# A nanobody against an NTF2 domain

A phenylalanine on a β-strand, beside the N-terminal helix, marks the site studied here on an NTF2 domain-containing protein from flowering plants (Mesangiospermae). All structures and binding effects are computed estimates, untested by experiment.

Target: MEEQVETVGKAFVDHYYHLFDNDRPSLTSLYQPMSMLSFEGQRLEGTENICNKLNQLPFGQCHHAISTIDAQPSSFPGGIMVFVSGSLQLPGQDYPLRFSQMFHLIPAAEGNFFIQNDIFRLNYG

Starting nanobody: EVQLVESGGGLVQAGGSLRLFCAASGFTISDYFMAWLRQAPGKRREWVALITSEGATLYADSVKDRFTISRDNAKNTVSLQMNSLKPEDTAIYFCARYEGFRVDLWGQGTQVTVSS

Modelled complex:
């Protein structure tokens, strides 16, 4: 079942960054009132706060190029831990930024999957 | 018209098996993630199993190794093979389609009753 979880994790990563890069306001559908984001050490809680942060980032029309994806089942029933590394190309920048991001995906009672935990870090070298 | 219709529910004794079917019309099931959920009396609807557009599967811990989700692309159906059934599996079972990681289409449900 590890290969099945990795396949689901990869599909989530494709979905998440497609929205981030092309339709960032739609990310709202992946967060819930109990969701948490740590963005470069700034901790935010709840759909509105998280989405406001993400939509106000000075990233413009960016592109995430994914290098690695790891996925494991979590101890939460149906939960999936996803770890991503890659590069982030910002408009007008010659050099991409390296990043890592962790997601904890869980199913809600209505069958929707949402991000319980989200940790984003730029990798400074 | 886009819809999902479940069938195959019924009464079965504990330890028995049952196979549920979900017929999709108006769309191609292999383009979507599909799932089974269930709702026991007095409880909230809970996720049971998922099959991705590429065929990968994921199961709730409570049904792992007892239930198998599969799909038949030629018949445009998703099925749930349920083995070693327990009274706590008693519920209305719903077929669902995902758009992204959110459900956007439900079937009407089919009742499964497991007697002790």

Numbering is sequential along each chain, with no antibody scheme. The phenylalanine is target F113, initially contacted by binder W47, L50, L58, Y98 and F101. Each round edits the parent sequence, the best binder so far.

## Round 1

V103→L, in CDR3, leaves predicted affinity about the same, and the parent sequence stays. Leucine, like valine, rests against target G111 and hydrogen-bonds through its backbone to target N112. Binder W47 gains contacts while W106 loses one, with no net benefit.

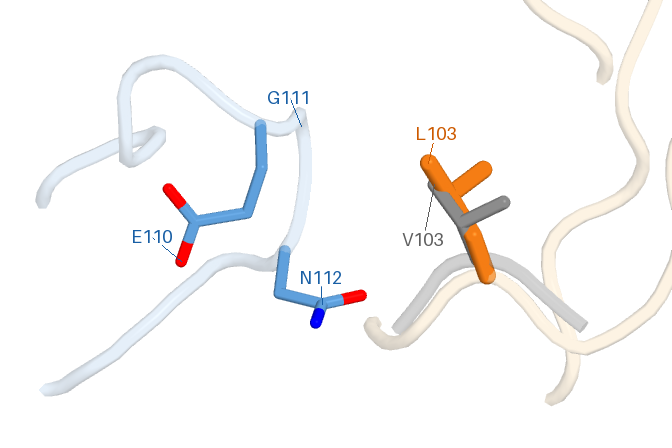
V103→L beside target E110, G111 and N112, with the old side chain gray, the new one orange and target residues blue. Here and below, any dashes link polar atoms that lie close in one sampled model; only those that persist from model to model count as bonds in the text.

## Round 2

With V103→R, the modelled interaction gets much weaker. Arginine keeps the backbone bond to target N112 and adds one to the backbone of target E110, but stops packing against G111. Nonpolar cover over this glycine seems more valuable than the extra bond.

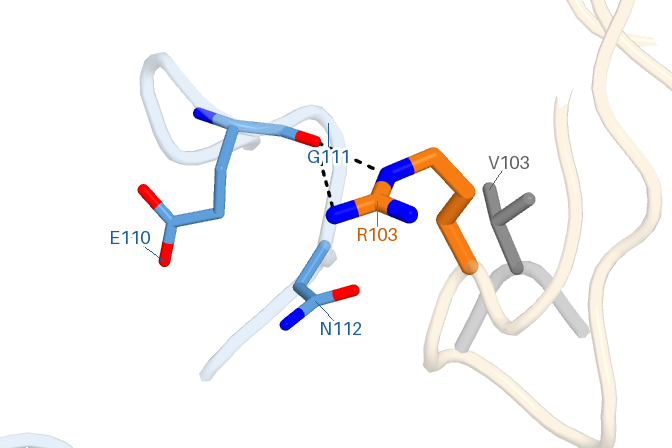
V103→R with target E110, G111 and N112.

## Round 3

L50→Y, in CDR2, gives far lower predicted affinity. Tyrosine retains leucine's contact with target F113 and also reaches V8. The contacts do not explain the loss, though a rigid ring may fit poorly between helix and strand.

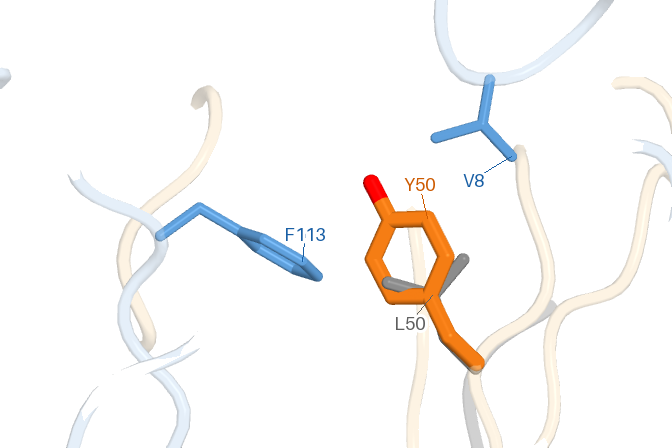
L50→Y with target V8 and F113.

## Round 4

T52→S/T57→L improves the modelled interface and becomes the parent sequence. Binder residue 52 still only grazes the target helix, and residue 57 keeps its backbone bond to target Q4. Nearby, binder E54 gains target T7 and L58 gains Q4, so CDR2 may settle more closely, though neither edit can be credited alone.

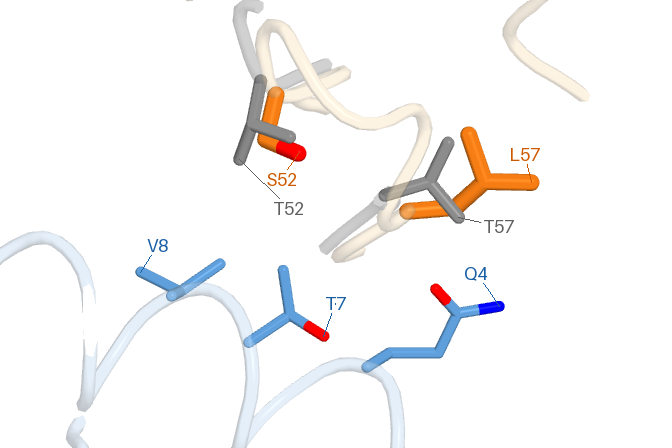
T52→S/T57→L with target Q4, T7 and V8.

## Round 5

L50→I/L57→T/R102→I is superior by the score and is carried forward. Binder I50 touches target P107 as well as F113, and the restored T57 still bonds to Q4. In CDR3, I102 gives up arginine's bond to the target S29 backbone but packs against S29 and N112. Binder framework residue W47 gains packing and a backbone bond with target A109. Together, the edits may seat the framework better against this loop.

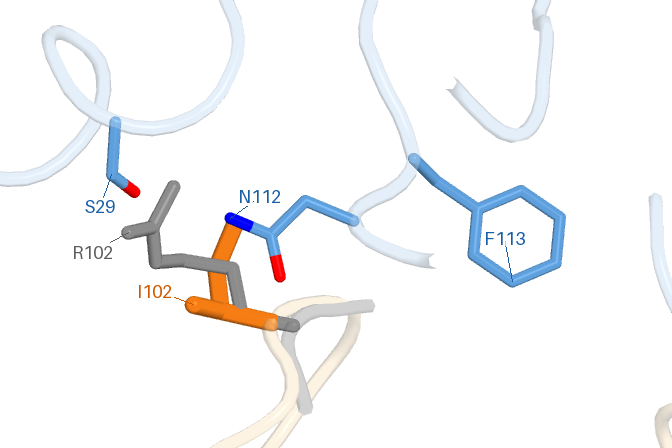
R102→I with target S29, N112 and F113.

## Round 6

A56→L/Y98→L is expected to be a much weaker binder. No reliable pose emerges, so the new contacts are unknown. In the parent sequence, A56 lies against target Q4 and T7, while Y98 in CDR3 covers target G111 and F113. Either replacement could be responsible.

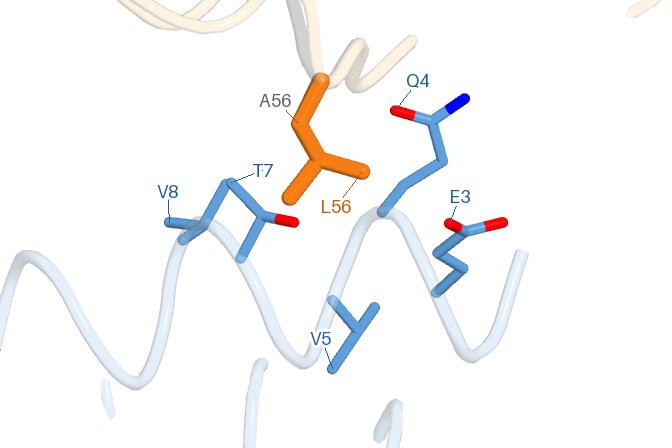
A56→L laid onto the earlier pose, near target Q4, T7 and V8.

## Round 7

Under T57→V/F101→M/V103→I, the modelled interface deteriorates sharply, and the binder cannot be placed with confidence. Losing the F101 ring is a plausible cause, since it contacts target A11, F12, H15 and F113, and flexible methionine lacks its flat surface. The three edits remain confounded.

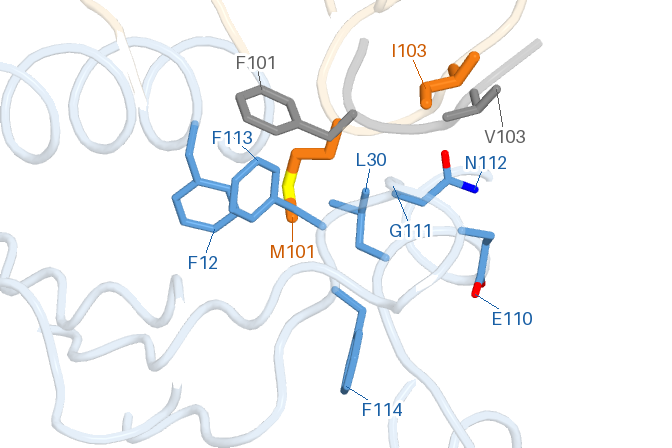
F101→M/V103→I near target F12, G111, N112 and F113.

## Round 8

Predicted affinity is lower for G55→R/A56→G. Binder R55 finds no lasting partner, and G56 trades alanine's packing on target Q4 and T7 for a backbone bond to T7. New contacts from binder F33, S52 and L58 apparently do not repay the lost methyl group or the reduced backbone freedom at 55.

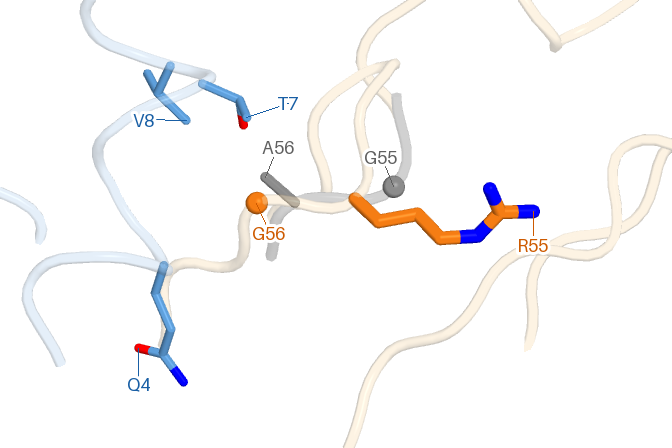
G55→R/A56→G with target Q4, T7 and V8.

## Round 9

T57→F/L58→K makes the modelled interaction far weaker. The pose shifts: binder F57 lies against target P73, G79 and F113 instead of bonding to Q4, and K58 leaves F113 for P77 and G78. Binder I50 also loses F113, suggesting that the new ring poorly replaces the aliphatic packing around it.

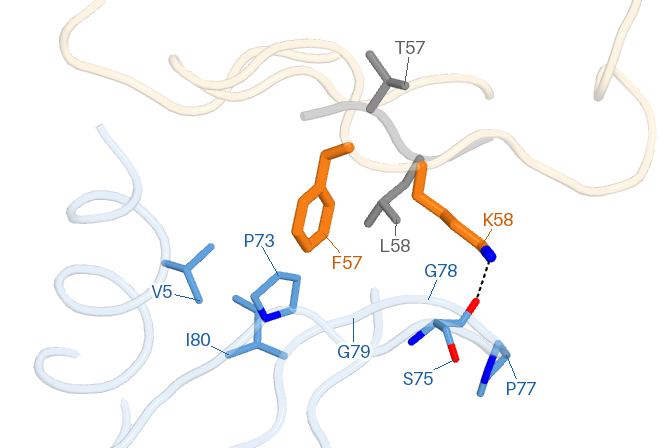
T57→F/L58→K near target P73, P77, G78 and G79, with the old binder laid onto the new pose.

## Round 10

Y98→L alone sharply lowers predicted affinity and leaves no dependable pose. Tyrosine packs against target G111 and F113 and hydrogen-bonds to the G111 backbone. Leucine has neither ring nor hydroxyl, and either loss may matter. This edit could by itself account for round 6.

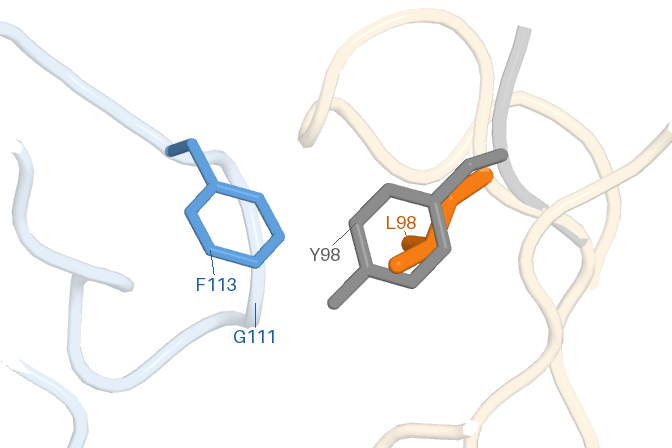
Y98→L laid onto the earlier pose, beside target G111 and F113.

## Round 11

I50→L/A56→S/I102→R is far inferior by the score. Binder S56 adds a hydrogen bond to target T7, and framework R45 forms a salt bridge with target E110. However, L50 loses target P107, R102 loses its packing on S29, and binder W47 releases A109. The polar gains seem insufficient to replace that fit.

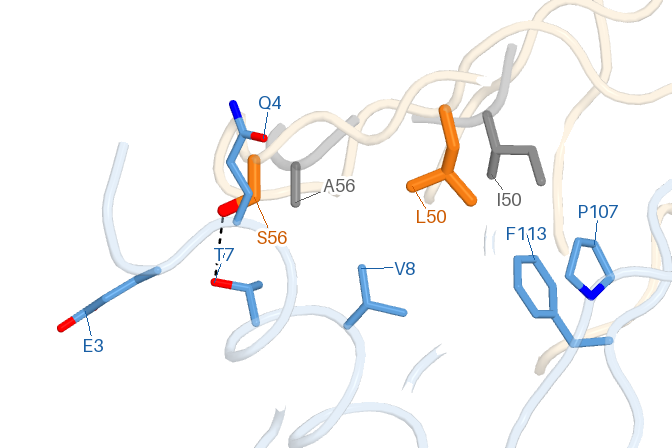
I50→L/A56→S with target Q4, T7, P107 and F113.

## Round 12

V103→I raises predicted affinity and gives the new parent sequence. The contacts with target G111 and N112 are unchanged and offer no explanation. Since leucine made little difference, isoleucine may help by combining valine's β-branch with an extra carbon. It is now an unlikely culprit for round 7.

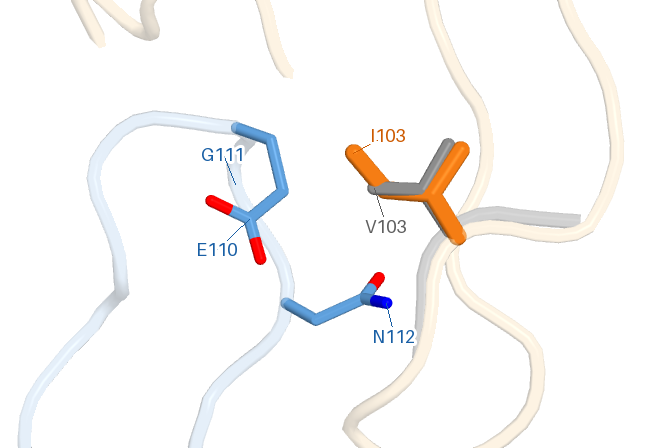
V103→I with target E110, G111 and N112.

## Round 13

The modelled interaction gets weaker with S53→N/I102→R/I103→V. Position 53 in CDR2 still makes no persistent contact, and V103 undoes the previous gain. Binder R102 bonds to the target S29 backbone, but, as in round 11, the R45 salt bridge to target E110 appears while binder W47 loses A109. Arginine at 102 may favor this alternative arrangement.

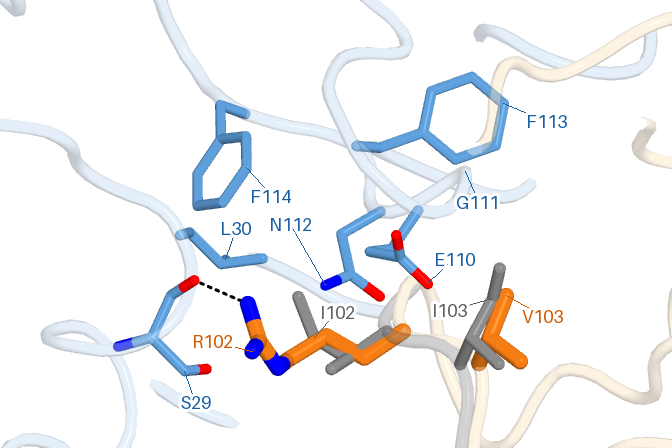
I102→R/I103→V with target S29, G111 and N112.

## Round 14

S52→P is expected to be a far weaker binder. Both residues only brush target T7 and V8, but binder A56 now loses T7. Proline restricts the backbone and removes its amide hydrogen, so it probably distorts CDR2.

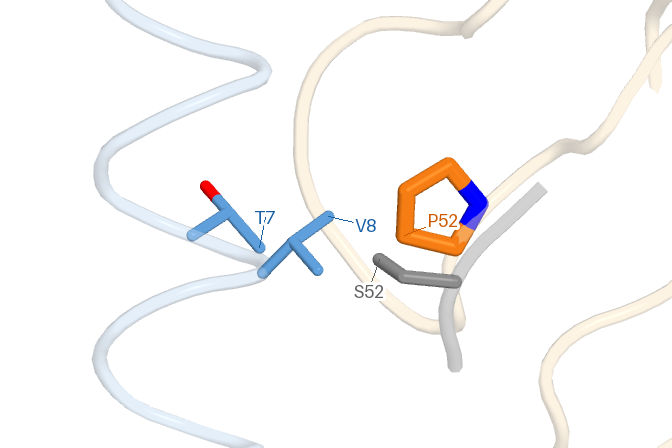
S52→P with target T7 and V8.

## Round 15

For T57→K/F101→L/I102→Y, predicted affinity is much lower, with no trustworthy pose. As in round 7, the binder loses the F101 ring that spans the target's helix and strand. That repetition implicates F101, although position 57 changes both times and tyrosine may crowd target S29 and N112.

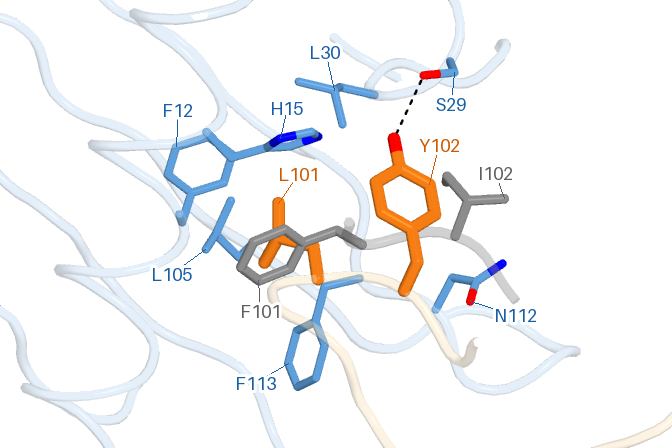
F101→L/I102→Y near target F12, H15, S29, N112 and F113.

## Round 16

The modelled interface deteriorates with A56→L/T57→R/I103→V. Binder L56 trades target T7 for V5 and V8 while keeping Q4, and R57 lacks threonine's backbone bond to Q4. Binder F33 also loses target A11. CDR2 may be displaced, but the return to V103 could explain part or all of the decline.

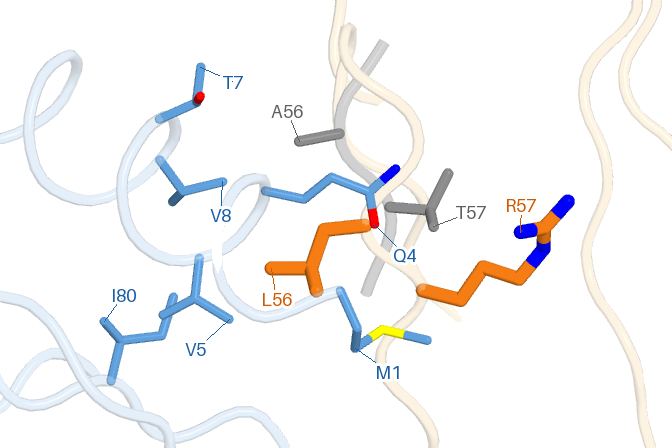
A56→L/T57→R with target Q4, V5, T7 and V8.

## Round 17

G55→Y/A56→H/I102→S is markedly inferior by the score. Binder Y55 has no stable contact, H56 keeps target Q4 but loses T7, and S102 only skims N112. Binder F33 and W47 also lose contacts. Added bulk at the helix and reduced bulk at the strand may both contribute.

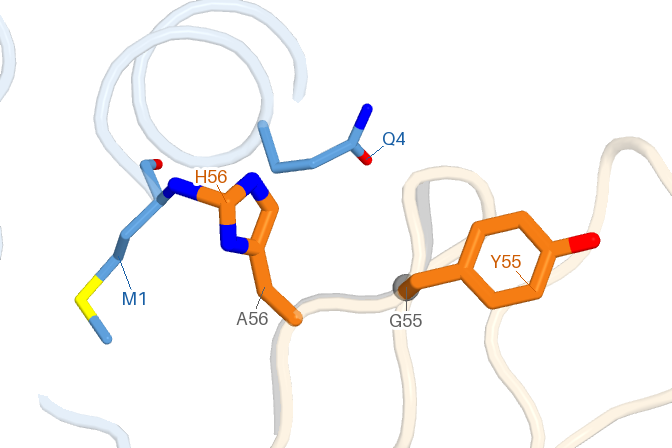
G55→Y/A56→H near target M1 and Q4, with the old binder laid onto the new pose.

## Round 18

A56→W makes the modelled interaction much weaker. Tryptophan holds neither of alanine's contacts with target Q4 and T7. Binder L58 loses target F113, and W47 loses G78 and its bond to the P107 backbone. The indole appears too large for this position, disturbing the wider interface.

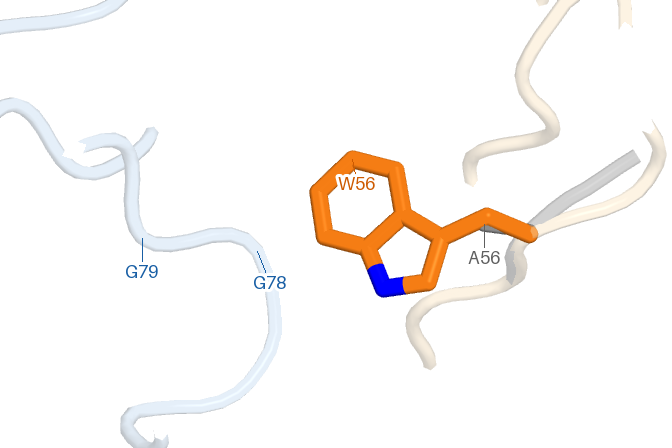
A56→W near target G78 and G79, with the old binder laid onto the new pose.

## What the target favors

The best design comes from round 12 and carries L50→I/T52→S/R102→I/V103→I relative to the start. Its predicted affinity is far higher, and its interface is modelled with confidence.

Final nanobody: EVQLVESGGGLVQAGGSLRLFCAASGFTISDYFMAWLRQAPGKRREWVAIISSEGATLYADSVKDRFTISRDNAKNTVSLQMNSLKPEDTAIYFCARYEGFIIDLWGQGTQVTVSS

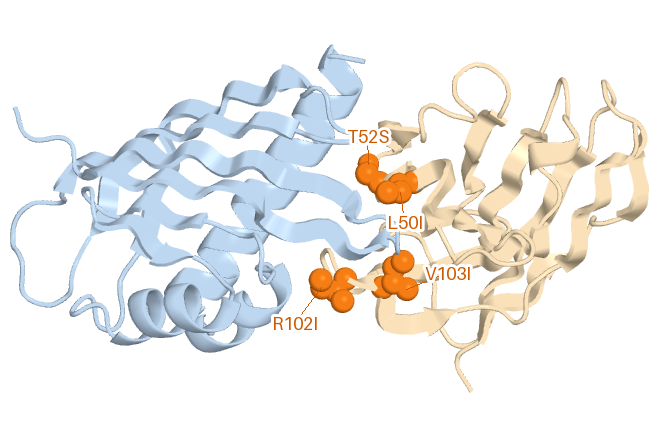
The final complex, with the target pale blue, the binder pale orange and side chains that differ from the start as orange spheres.

The predictions favor a nonpolar cluster around target F113, formed by binder I50, L58, Y98 and F101. Keep tyrosine at 98, with its bond to the target G111 backbone. Phenylalanine also appears preferred at 101, where it covers the helix and pairs backbones with F113, although it is never edited alone.

Along the strand, isoleucine is favored at binder 103 over target G111 and, less certainly, at 102 against S29 and N112. Retain binder W47, which spans target P77, G78 and the P107–G111 segment. Against target Q4 and T7, the models favor a compact CDR2, with S52, G55, A56 and the backbone bond from residue 57.

They disfavor tyrosine at binder 50, proline at 52, tryptophan at 56 and arginine at 103. Additional hydrogen bonds or salt bridges bring no predicted gain here when existing packing is lost.